# Redesigning an antibody Fv against a putative transcriptional regulator

The site on this target, a putative transcriptional regulator from Enterobacterales, poses a problem of mixed chemistry. Its helices and loops place glutamates, lysines and serines beside a few nonpolar side chains. A binder has to cover the nonpolar surface while supplying partners for the polar groups that it takes out of water.

Target sequence: MDLSEKIKAIRTAEELSQSKFCEIMEMSISTLKKYEGGHAEPGGAVLVKITQHPRFEKYALWLMTGKTSEAAGQISPALSPDGQNEISNRQNGQKAG

Starting Fv: VH: QITLKESGPTLVKPTQTLTLTCTVSGFSLTEYAVHWIRQPPGKALEWLGVIWPSGNANYNAAFMSRLTITKDNSKNQVVLTMNNMDPVDTATYYCARALEDSMAFGYWGQGTLVTVSS VL: DIQMTQSPSSLSASVGDRVTITCKASQDIDNNLAWYQQKPGKAPKLLIYDATNRATGVPDRFSGSGYGTDFTFTISSLQPEDIATYFCQQFSDFPWTFGQGTKLEIK

Folding the sequences together gives this model.
């Protein structure tokens, strides 16, 4: 799963619209649409903002490595084939497989 | 009920600093950005800038050198400061908030007319 | 900056007429476009967001279409209360920019 797909998964797991995510990320909607559409890869500044944000820091390990850690409170969002997340049905992160 | 209301002076002399306050209700400044937009009489609207939930701001480059937007989350207040006012800055000033699921401005203050003249 | 060009700048029509206003963006903005109604002395009112979606409480006679650079706003059957200035706005990229407006009158 590439960074673009992971960012979309985090956003959908948090039940955020693209516009609401842009308000948190302080970015234009055109930039987010390019990331989620696979037309651009997020840069380091964007990744730092996600991983340091109190709402998203629980996904930091998974975003950067694909791994989770229950002991550290590090989880993954769940994914579906149509892009819907399954986080509402989970209490732990999903390991990459 | 979501509301925004602009307040501040209606007459400013050239070179003076304008300070306007947007008081919000029905939502948290920690959850939603607030934008400032102005409209010179008979002309198009101009976006001035935004203050994000984090407290960071983005500005239209045309105004960036003399424009500051700040906020106090506990007072539900957003403050616009514009230095070195000129008669061309005469306009109705609005604060606005986007919809929940779009960046379109669904919520506007009533606006305040600021006249800049000697 | 993304420029928004509206046509026409003014328009006169009869009650019951179909009214069409166009907006062109100087670059691709996807569907990141809104239409507003503004009556004299009042704040703008959002009618259409994301190019095609009516805002809450907006009558069915108002509609929008388009994607990319060319957008159309339509009033299917003009009513007396629709006298206003209408303008488009892009929210694709900074700075947000507005069309110059179309003044609609009833003859």
């Amino acid at each position: 799963m590439d960074l673009s797909e992971k960012i979309k998964a985090i956003r959908t797991a948090e039940e955020l619209s693209q516009s609401k995510f842009c308000e948190i990320m302080e970015m234009s909607i055109s930039t987010l649409k390019k990331y989620e559409g696979g037309h651009a890869e997020p840069g380091g500044a964007v990744l730092v903002k996600i991983t340091q944000h109190p709402r998203f820091e629980k996904y930091a390990l998974w975003l950067m490595t694909g791994k989770t850690s229950e002991a550290a409170g590090q989880i993954s969002p769940a994914l579906s084939p149509d892009g819907q997340n399954e986080i509402s049905n989970r209490q732990n992160g999903q390991k990459a497989g | 009920q979501i509301t925004l209301k602009e307040s501040g002076p209606t007459l400013v002399k050239p070179t003076q600093t304008l300070t306007l306050t947007c008081t919000v209700s029905g939502f948290s400044l920690t959850e939603y950005a607030v934008h400032w937009i102005r409209q010179p009489p008979g002309k198009a609207l101009e976006w001035l800038g935004v203050i994000w939930p984090s407290g960071n701001a983005n500005y239209n480059a045309a105004f960036m050198s003399r424009l500051t937007i700040t906020k106090d989350n506990s007072k539900n207040q957003v403050v616009l400061t514009m230095n070195n006012m000129d008669p061309v800055d005469t306009a109705t000033y609005y604060c606005a908030r986007a919809l929940e699921d779009s960046m379109a401005f669904g919520y506007w203050g009533q606006g305040t007319l600021v006249t800049v003249s000697s | 900056d993304i420029q928004m060009t509206q046509s026409p700048s003014s328009l006169s029509a009869s009650v019951g007429d179909r009214v069409t206003i166009t907006c062109k963006a100087s670059q691709d903005i996807d569907n990141n476009l809104a239409w507003y109604q503004q009556k004299p002395g009042k704040a703008p009112k959002l009618l259409i967001y994301d190019a095609t979606n009516r805002a809450t409480g907006v009558p069915d006679r108002f509609s929008g279409s388009g994607y990319g650079t060319d957008f159309t706003f339509t009033i299917s059957s003009l009513q007396p209360e629709d006298i206003a200035t209408y303008f488009c706005q892009q929210f694709s990229d900074f700075p947000w920019t507005f069309g110059q407006g179309t003044k609609l009158e009833i003859k």

All structures and binding outcomes here are predicted by computation, and none comes from an experiment. Residues are numbered sequentially along each chain, not by an antibody convention, and binder residues are marked heavy or light.

At the start, the heavy chain meets the target between Ser17 and Glu26, and the light chain between Met27 and Lys33. Each round makes one replacement in the working design, the best-ranked sequence up to that point.

## CDR-L3 and CDR-H3

Round 1 makes light F94Y, at a phenylalanine that rests against target Met27 and Ser28. The calculation strongly disfavors it. Tyrosine keeps the Ser28 contact but loses Met27, while heavy Met103 shifts from target Glu23 to Cys22. The added hydroxyl may be hard to accommodate beside the nonpolar methionine.

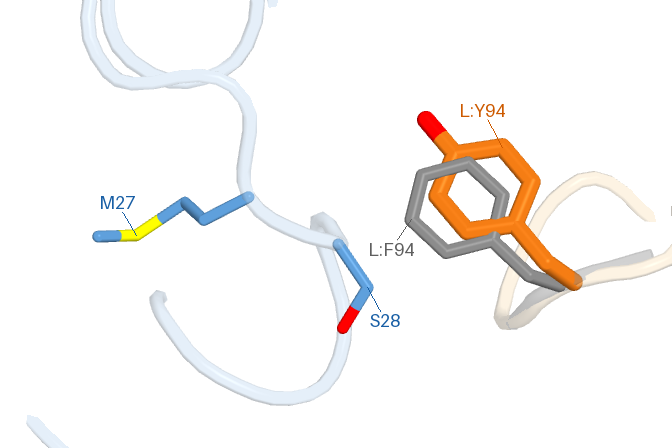
Light F94Y beside target Met27 and Ser28, with the old side chain in gray, the new one in orange and target residues in blue. The close-ups each come from a single predicted structure, whose polar contacts are dashed; the description keeps to bonds found in a majority of the models.

In round 2, heavy M103N replaces a methionine lying against target Ser19 and Glu23. The ranking is essentially unchanged, and methionine stays. Asparagine reaches only Ser19, which suggests that contact with Glu23 from this position is dispensable.

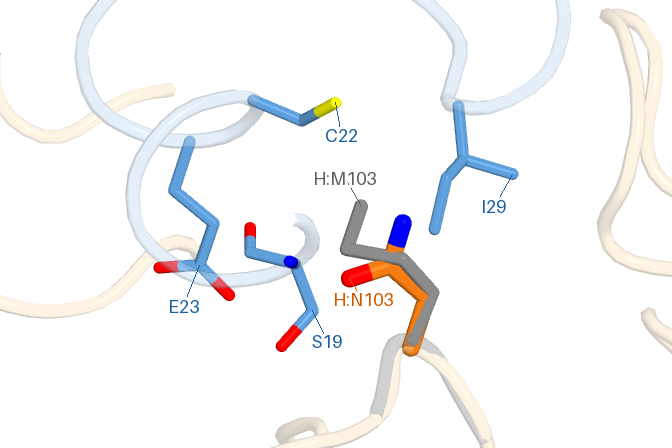
Heavy M103N with target Ser19, Cys22, Glu23 and Ile29.

## The heavy chain around target Glu23

Heavy Pro53, in CDR-H2, only grazes target Glu23, and round 3 tests P53L. The replacement is expected to enhance affinity and enters the working design. Leucine lies against both Glu23 and Ile24 of the target, so its longer nonpolar side chain probably covers helix surface that proline cannot reach.

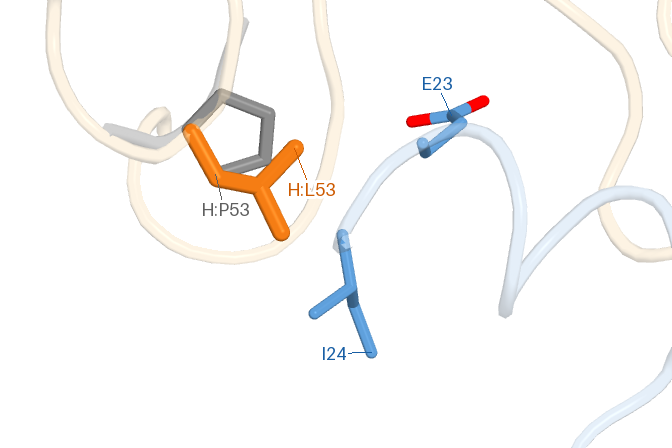
Heavy P53L with target Glu23 and Ile24.

Round 4 makes heavy W52R next door, where tryptophan leans on target Glu23 and Glu26. This variant ranks far worse. The Fv adopts a different pose, in which the arginine forms salt bridges with target Asp2 and Glu5, touches Gly38 and hydrogen-bonds to the backbone of Tyr35. Although a positive charge might seem suited to the original glutamates, the aromatic ring appears to matter more for holding the Fv there.

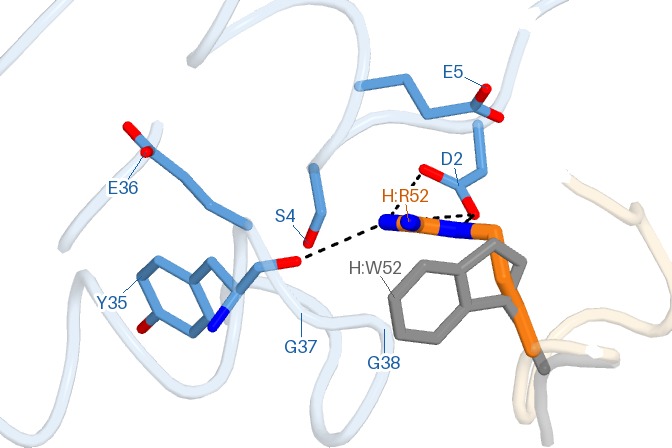
Heavy W52R, with the previous binder superimposed on the new pose, near target Asp2, Glu5, Tyr35 and Gly38.

Round 5 returns to the methionine that contacts target Ser19 and Glu23, with heavy M103S. The calculation favors the change, and it is carried forward. Serine makes only marginal contact with Ser19, and heavy Leu53 loses target Ile24, so the contacts do not explain the gain. Since the mid-sized asparagine is neutral, one possibility is that a still smaller side chain lets CDR-H3 settle more comfortably.

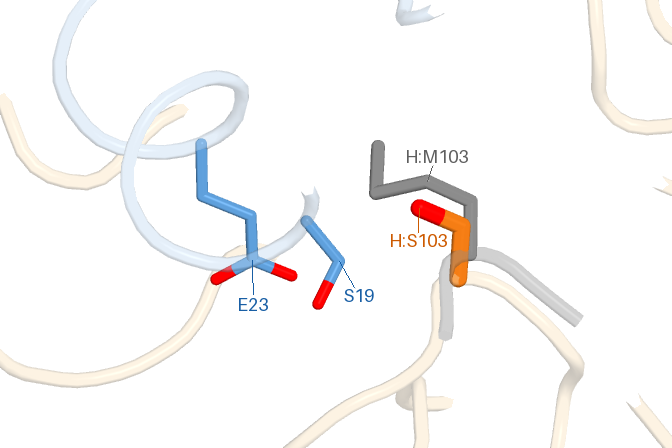
Heavy M103S with target Ser19 and Glu23.

## The CDR3 loops and the target's serines

With heavy P53L+M103S in place, round 6 tests light D93Y at an aspartate that hydrogen-bonds to target Ser28. The replacement is expected to reduce affinity. Tyrosine gives up that bond and lies against target Ser30. Light Ser92 gains a backbone hydrogen bond to Ser28 but loses its backbone-to-backbone bond with Ser30, and light Phe94 loses target Met27. The bulky ring seems to disturb the alignment of CDR-L3.

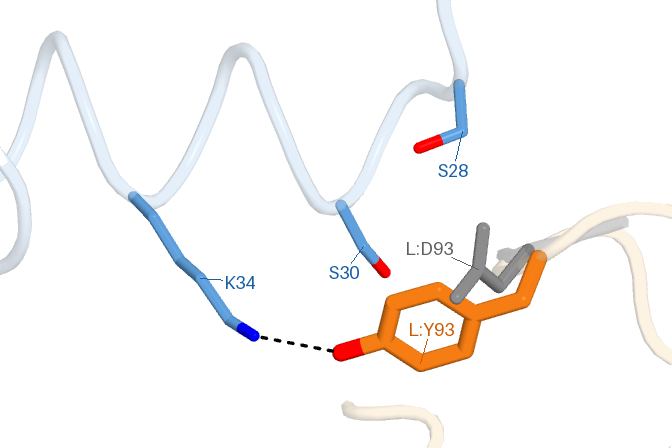
Light D93Y with target Ser28, Ser30 and Lys34.

Light F91L, in round 7, alters a phenylalanine that just brushes target Ile29. It ranks worse. Leucine is similarly peripheral, while heavy Ala33 gains close contact with target Glu23 and heavy Asn56 no longer lies against Glu26. These distant shifts suggest that the ring helps position the binding loops from within the Fv.

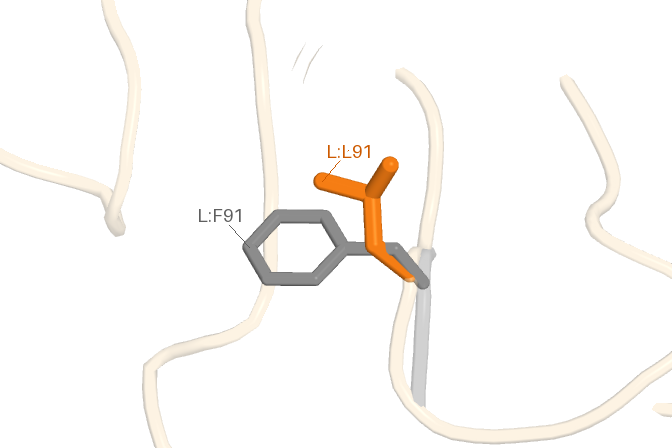
Light F91L, with no target residue near enough to be drawn.

Round 8 makes heavy E100S, at a glutamate that in the working design only skims target Ser17 and Ser19. The calculation has no clear preference, so glutamate remains. Serine is in loose contact with the same residues and with target Lys20, and neither side chain appears to contribute much.

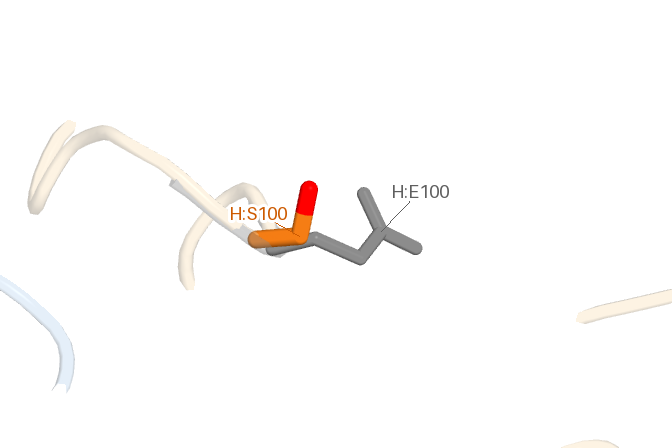
Heavy E100S, with no target residue within drawing range.

Light Ser92 uses its backbone to hydrogen-bond with target Ser30, including a link between the two main chains. Round 9 introduces S92T, which is disfavored by the calculation. The bonds persist, so the contacts offer no explanation, although threonine's branched side chain may crowd or strain the loop.

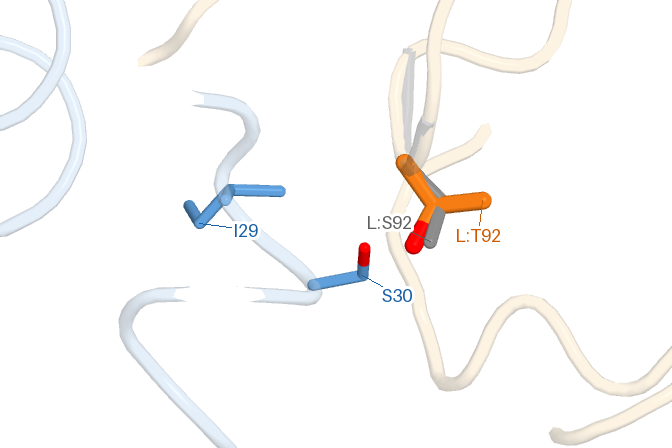
Light S92T with target Ile29 and Ser30.

Round 10 applies the same chemistry in heavy S102T, where the backbone hydrogen-bonds to target Ser19. Predicted affinity is about level, and the replacement is not kept. Threonine preserves the bond, so there is apparently room here for an extra methyl group.

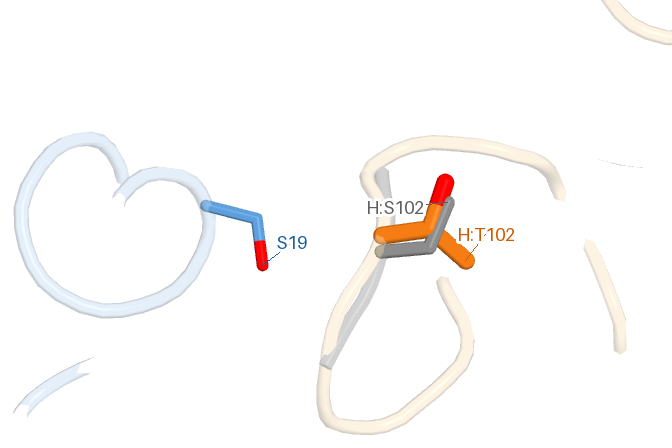
Heavy S102T with target Ser19.

## CDR-L1 and CDR-H2

In round 11, light N32D replaces an asparagine that sits against target Ile29 and hydrogen-bonds to Lys33. The variant ranks better and becomes the working design. Aspartate keeps the Ile29 contact and forms a salt bridge with Lys33, and light Asp30 now also meets that lysine in a salt bridge. The likely benefit is a complementary charge added with almost no change in shape.

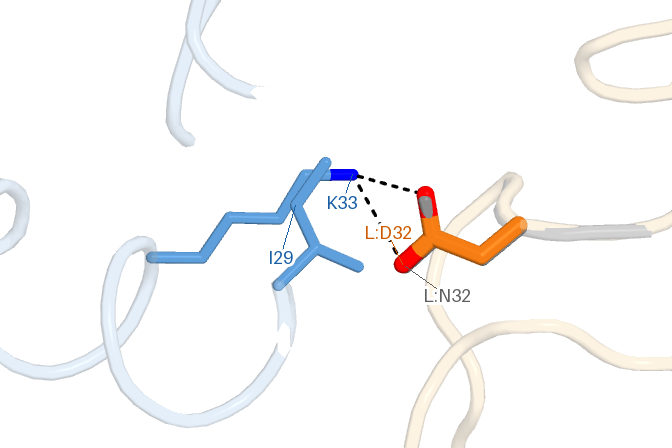
Light N32D, with the previous binder superimposed on the new pose, beside target Ile29 and Lys33.

Round 12 revisits the tryptophan over target Glu23 and Glu26 with heavy W52F. The two designs rank about equally, and tryptophan is retained. Phenylalanine covers both glutamates; elsewhere, heavy Tyr32 gains contact with target Lys20 and light Phe94 loses target Met27. Taken with the arginine result, this suggests that an aromatic face is what the position needs, and that the smaller ring suffices.

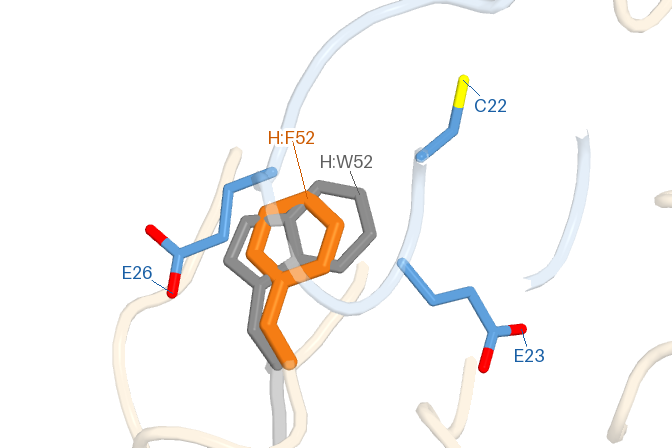
Heavy W52F with target Cys22, Glu23 and Glu26.

## Polar contacts at target Ser30, Ser19 and Lys33

Round 13 makes light S92Q, at the serine whose backbone pairs with target Ser30. It is expected to reduce affinity sharply. Glutamine keeps the backbone bonds and adds contact with target Ile29 and Ser30, while light Asp30 fits less closely against target Lys33. The added contact may reflect crowding in a space too tight for a long side chain.

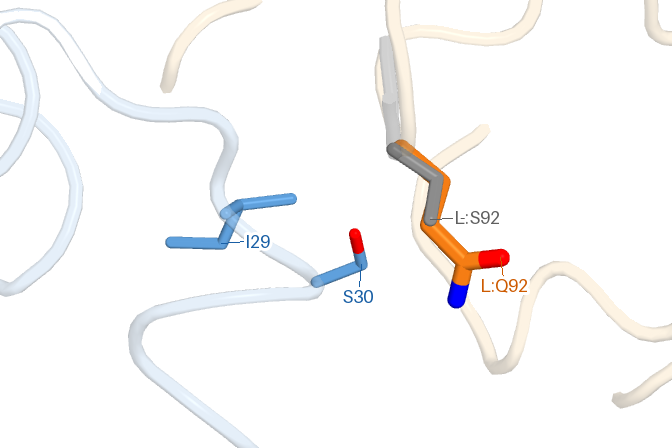
Light S92Q with target Ile29 and Ser30.

Heavy S102L, in round 14, replaces the serine whose backbone bonds to target Ser19. This design ranks far worse. The hydrogen bond disappears, and leucine scarcely reaches Ser19. Given that threonine is tolerated, a larger, wholly nonpolar side chain probably moves the backbone out of bonding position.

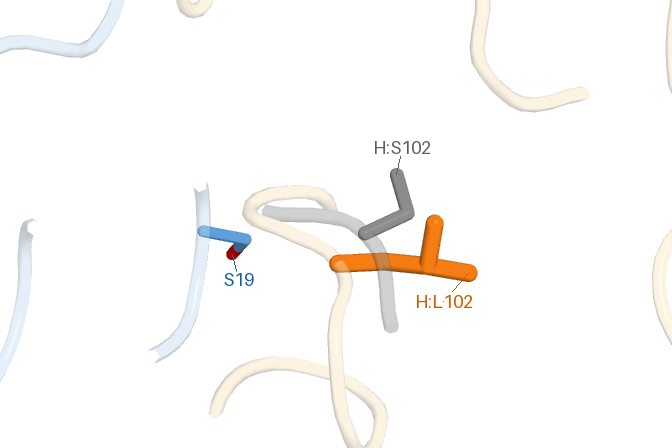
Heavy S102L with target Ser19.

Round 15 removes a side chain altogether with light S92G, again at the backbone link to target Ser30. The calculation is indifferent, and serine stays. Glycine makes the same backbone bonds. Across glycine, serine, threonine and glutamine, the pattern suggests that the main chain does the work and that bulk beyond serine carries a growing cost.

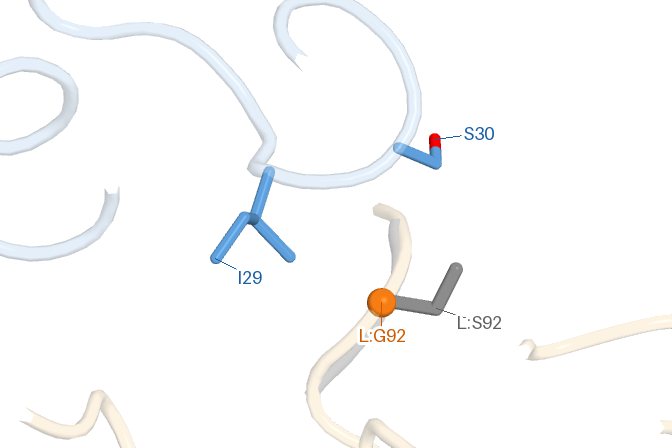
Light S92G with target Ile29 and Ser30.

In round 16, light D30Q replaces an aspartate that lies against target Lys33 and forms a salt bridge with it. Expected affinity hardly changes, so aspartate is kept. Glutamine loses the salt bridge and makes only glancing contact with the lysine. Light Asp32 may already supply the charge that matters there.

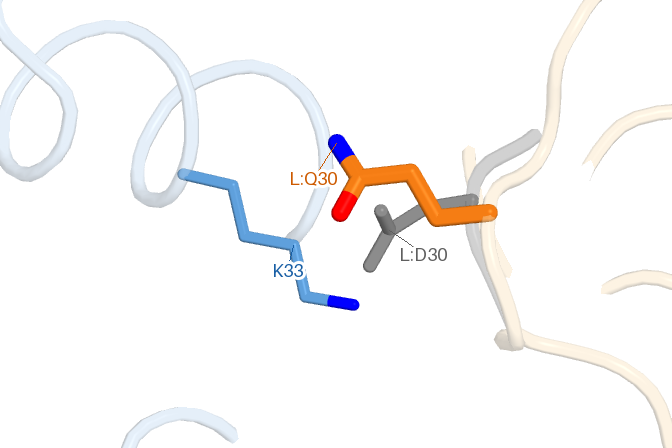
Light D30Q with target Lys33.

## What the target wants from a binder

The best design overall combines heavy P53L+M103S with light N32D. It ranks far better than the starting Fv, and its interface is predicted with confidence.

Final Fv: VH: QITLKESGPTLVKPTQTLTLTCTVSGFSLTEYAVHWIRQPPGKALEWLGVIWLSGNANYNAAFMSRLTITKDNSKNQVVLTMNNMDPVDTATYYCARALEDSSAFGYWGQGTLVTVSS VL: DIQMTQSPSSLSASVGDRVTITCKASQDIDNDLAWYQQKPGKAPKLLIYDATNRATGVPDRFSGSGYGTDFTFTISSLQPEDIATYFCQQFSDFPWTFGQGTKLEIK

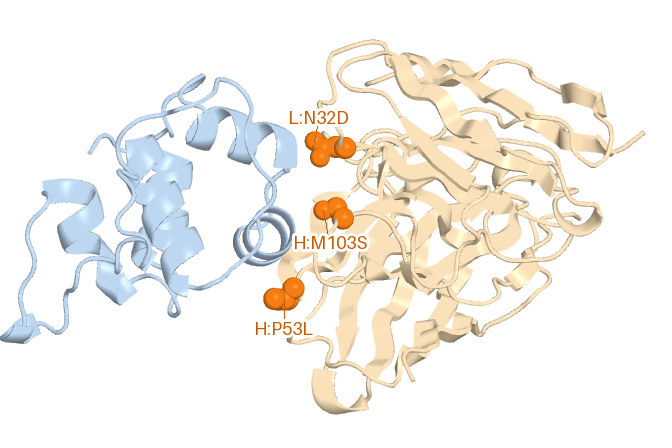
The final complex, with the target in pale blue, the binder in pale orange and side chains that differ from the start as orange spheres.

On the heavy chain, the predictions favor an aromatic residue at position 52 over target Glu23 and Glu26, leucine over proline at 53, and a small serine at 103. Serine or threonine at heavy 102 maintains the backbone bond to target Ser19. The modelled interface also includes hydrogen bonds from heavy Ser54 and Asn56 to target Glu26, and from the backbones of heavy Glu31 and Ala33 to target Lys20 and Glu23, respectively, though no round varies these positions.

On the light chain, the predictions favor aspartate at 32 facing target Lys33, while the charge at light 30 appears optional. In CDR-L3 they favor phenylalanine at 91, serine or glycine at 92 for backbone pairing with target Ser30, aspartate at 93 for the bond to target Ser28, and phenylalanine at 94 against target Met27.

The calculations argue against arginine at heavy 52, leucine at heavy 102 or light 91, and added bulk at light 92 through 94, where even an extra hydroxyl on Phe94 carries a large predicted cost.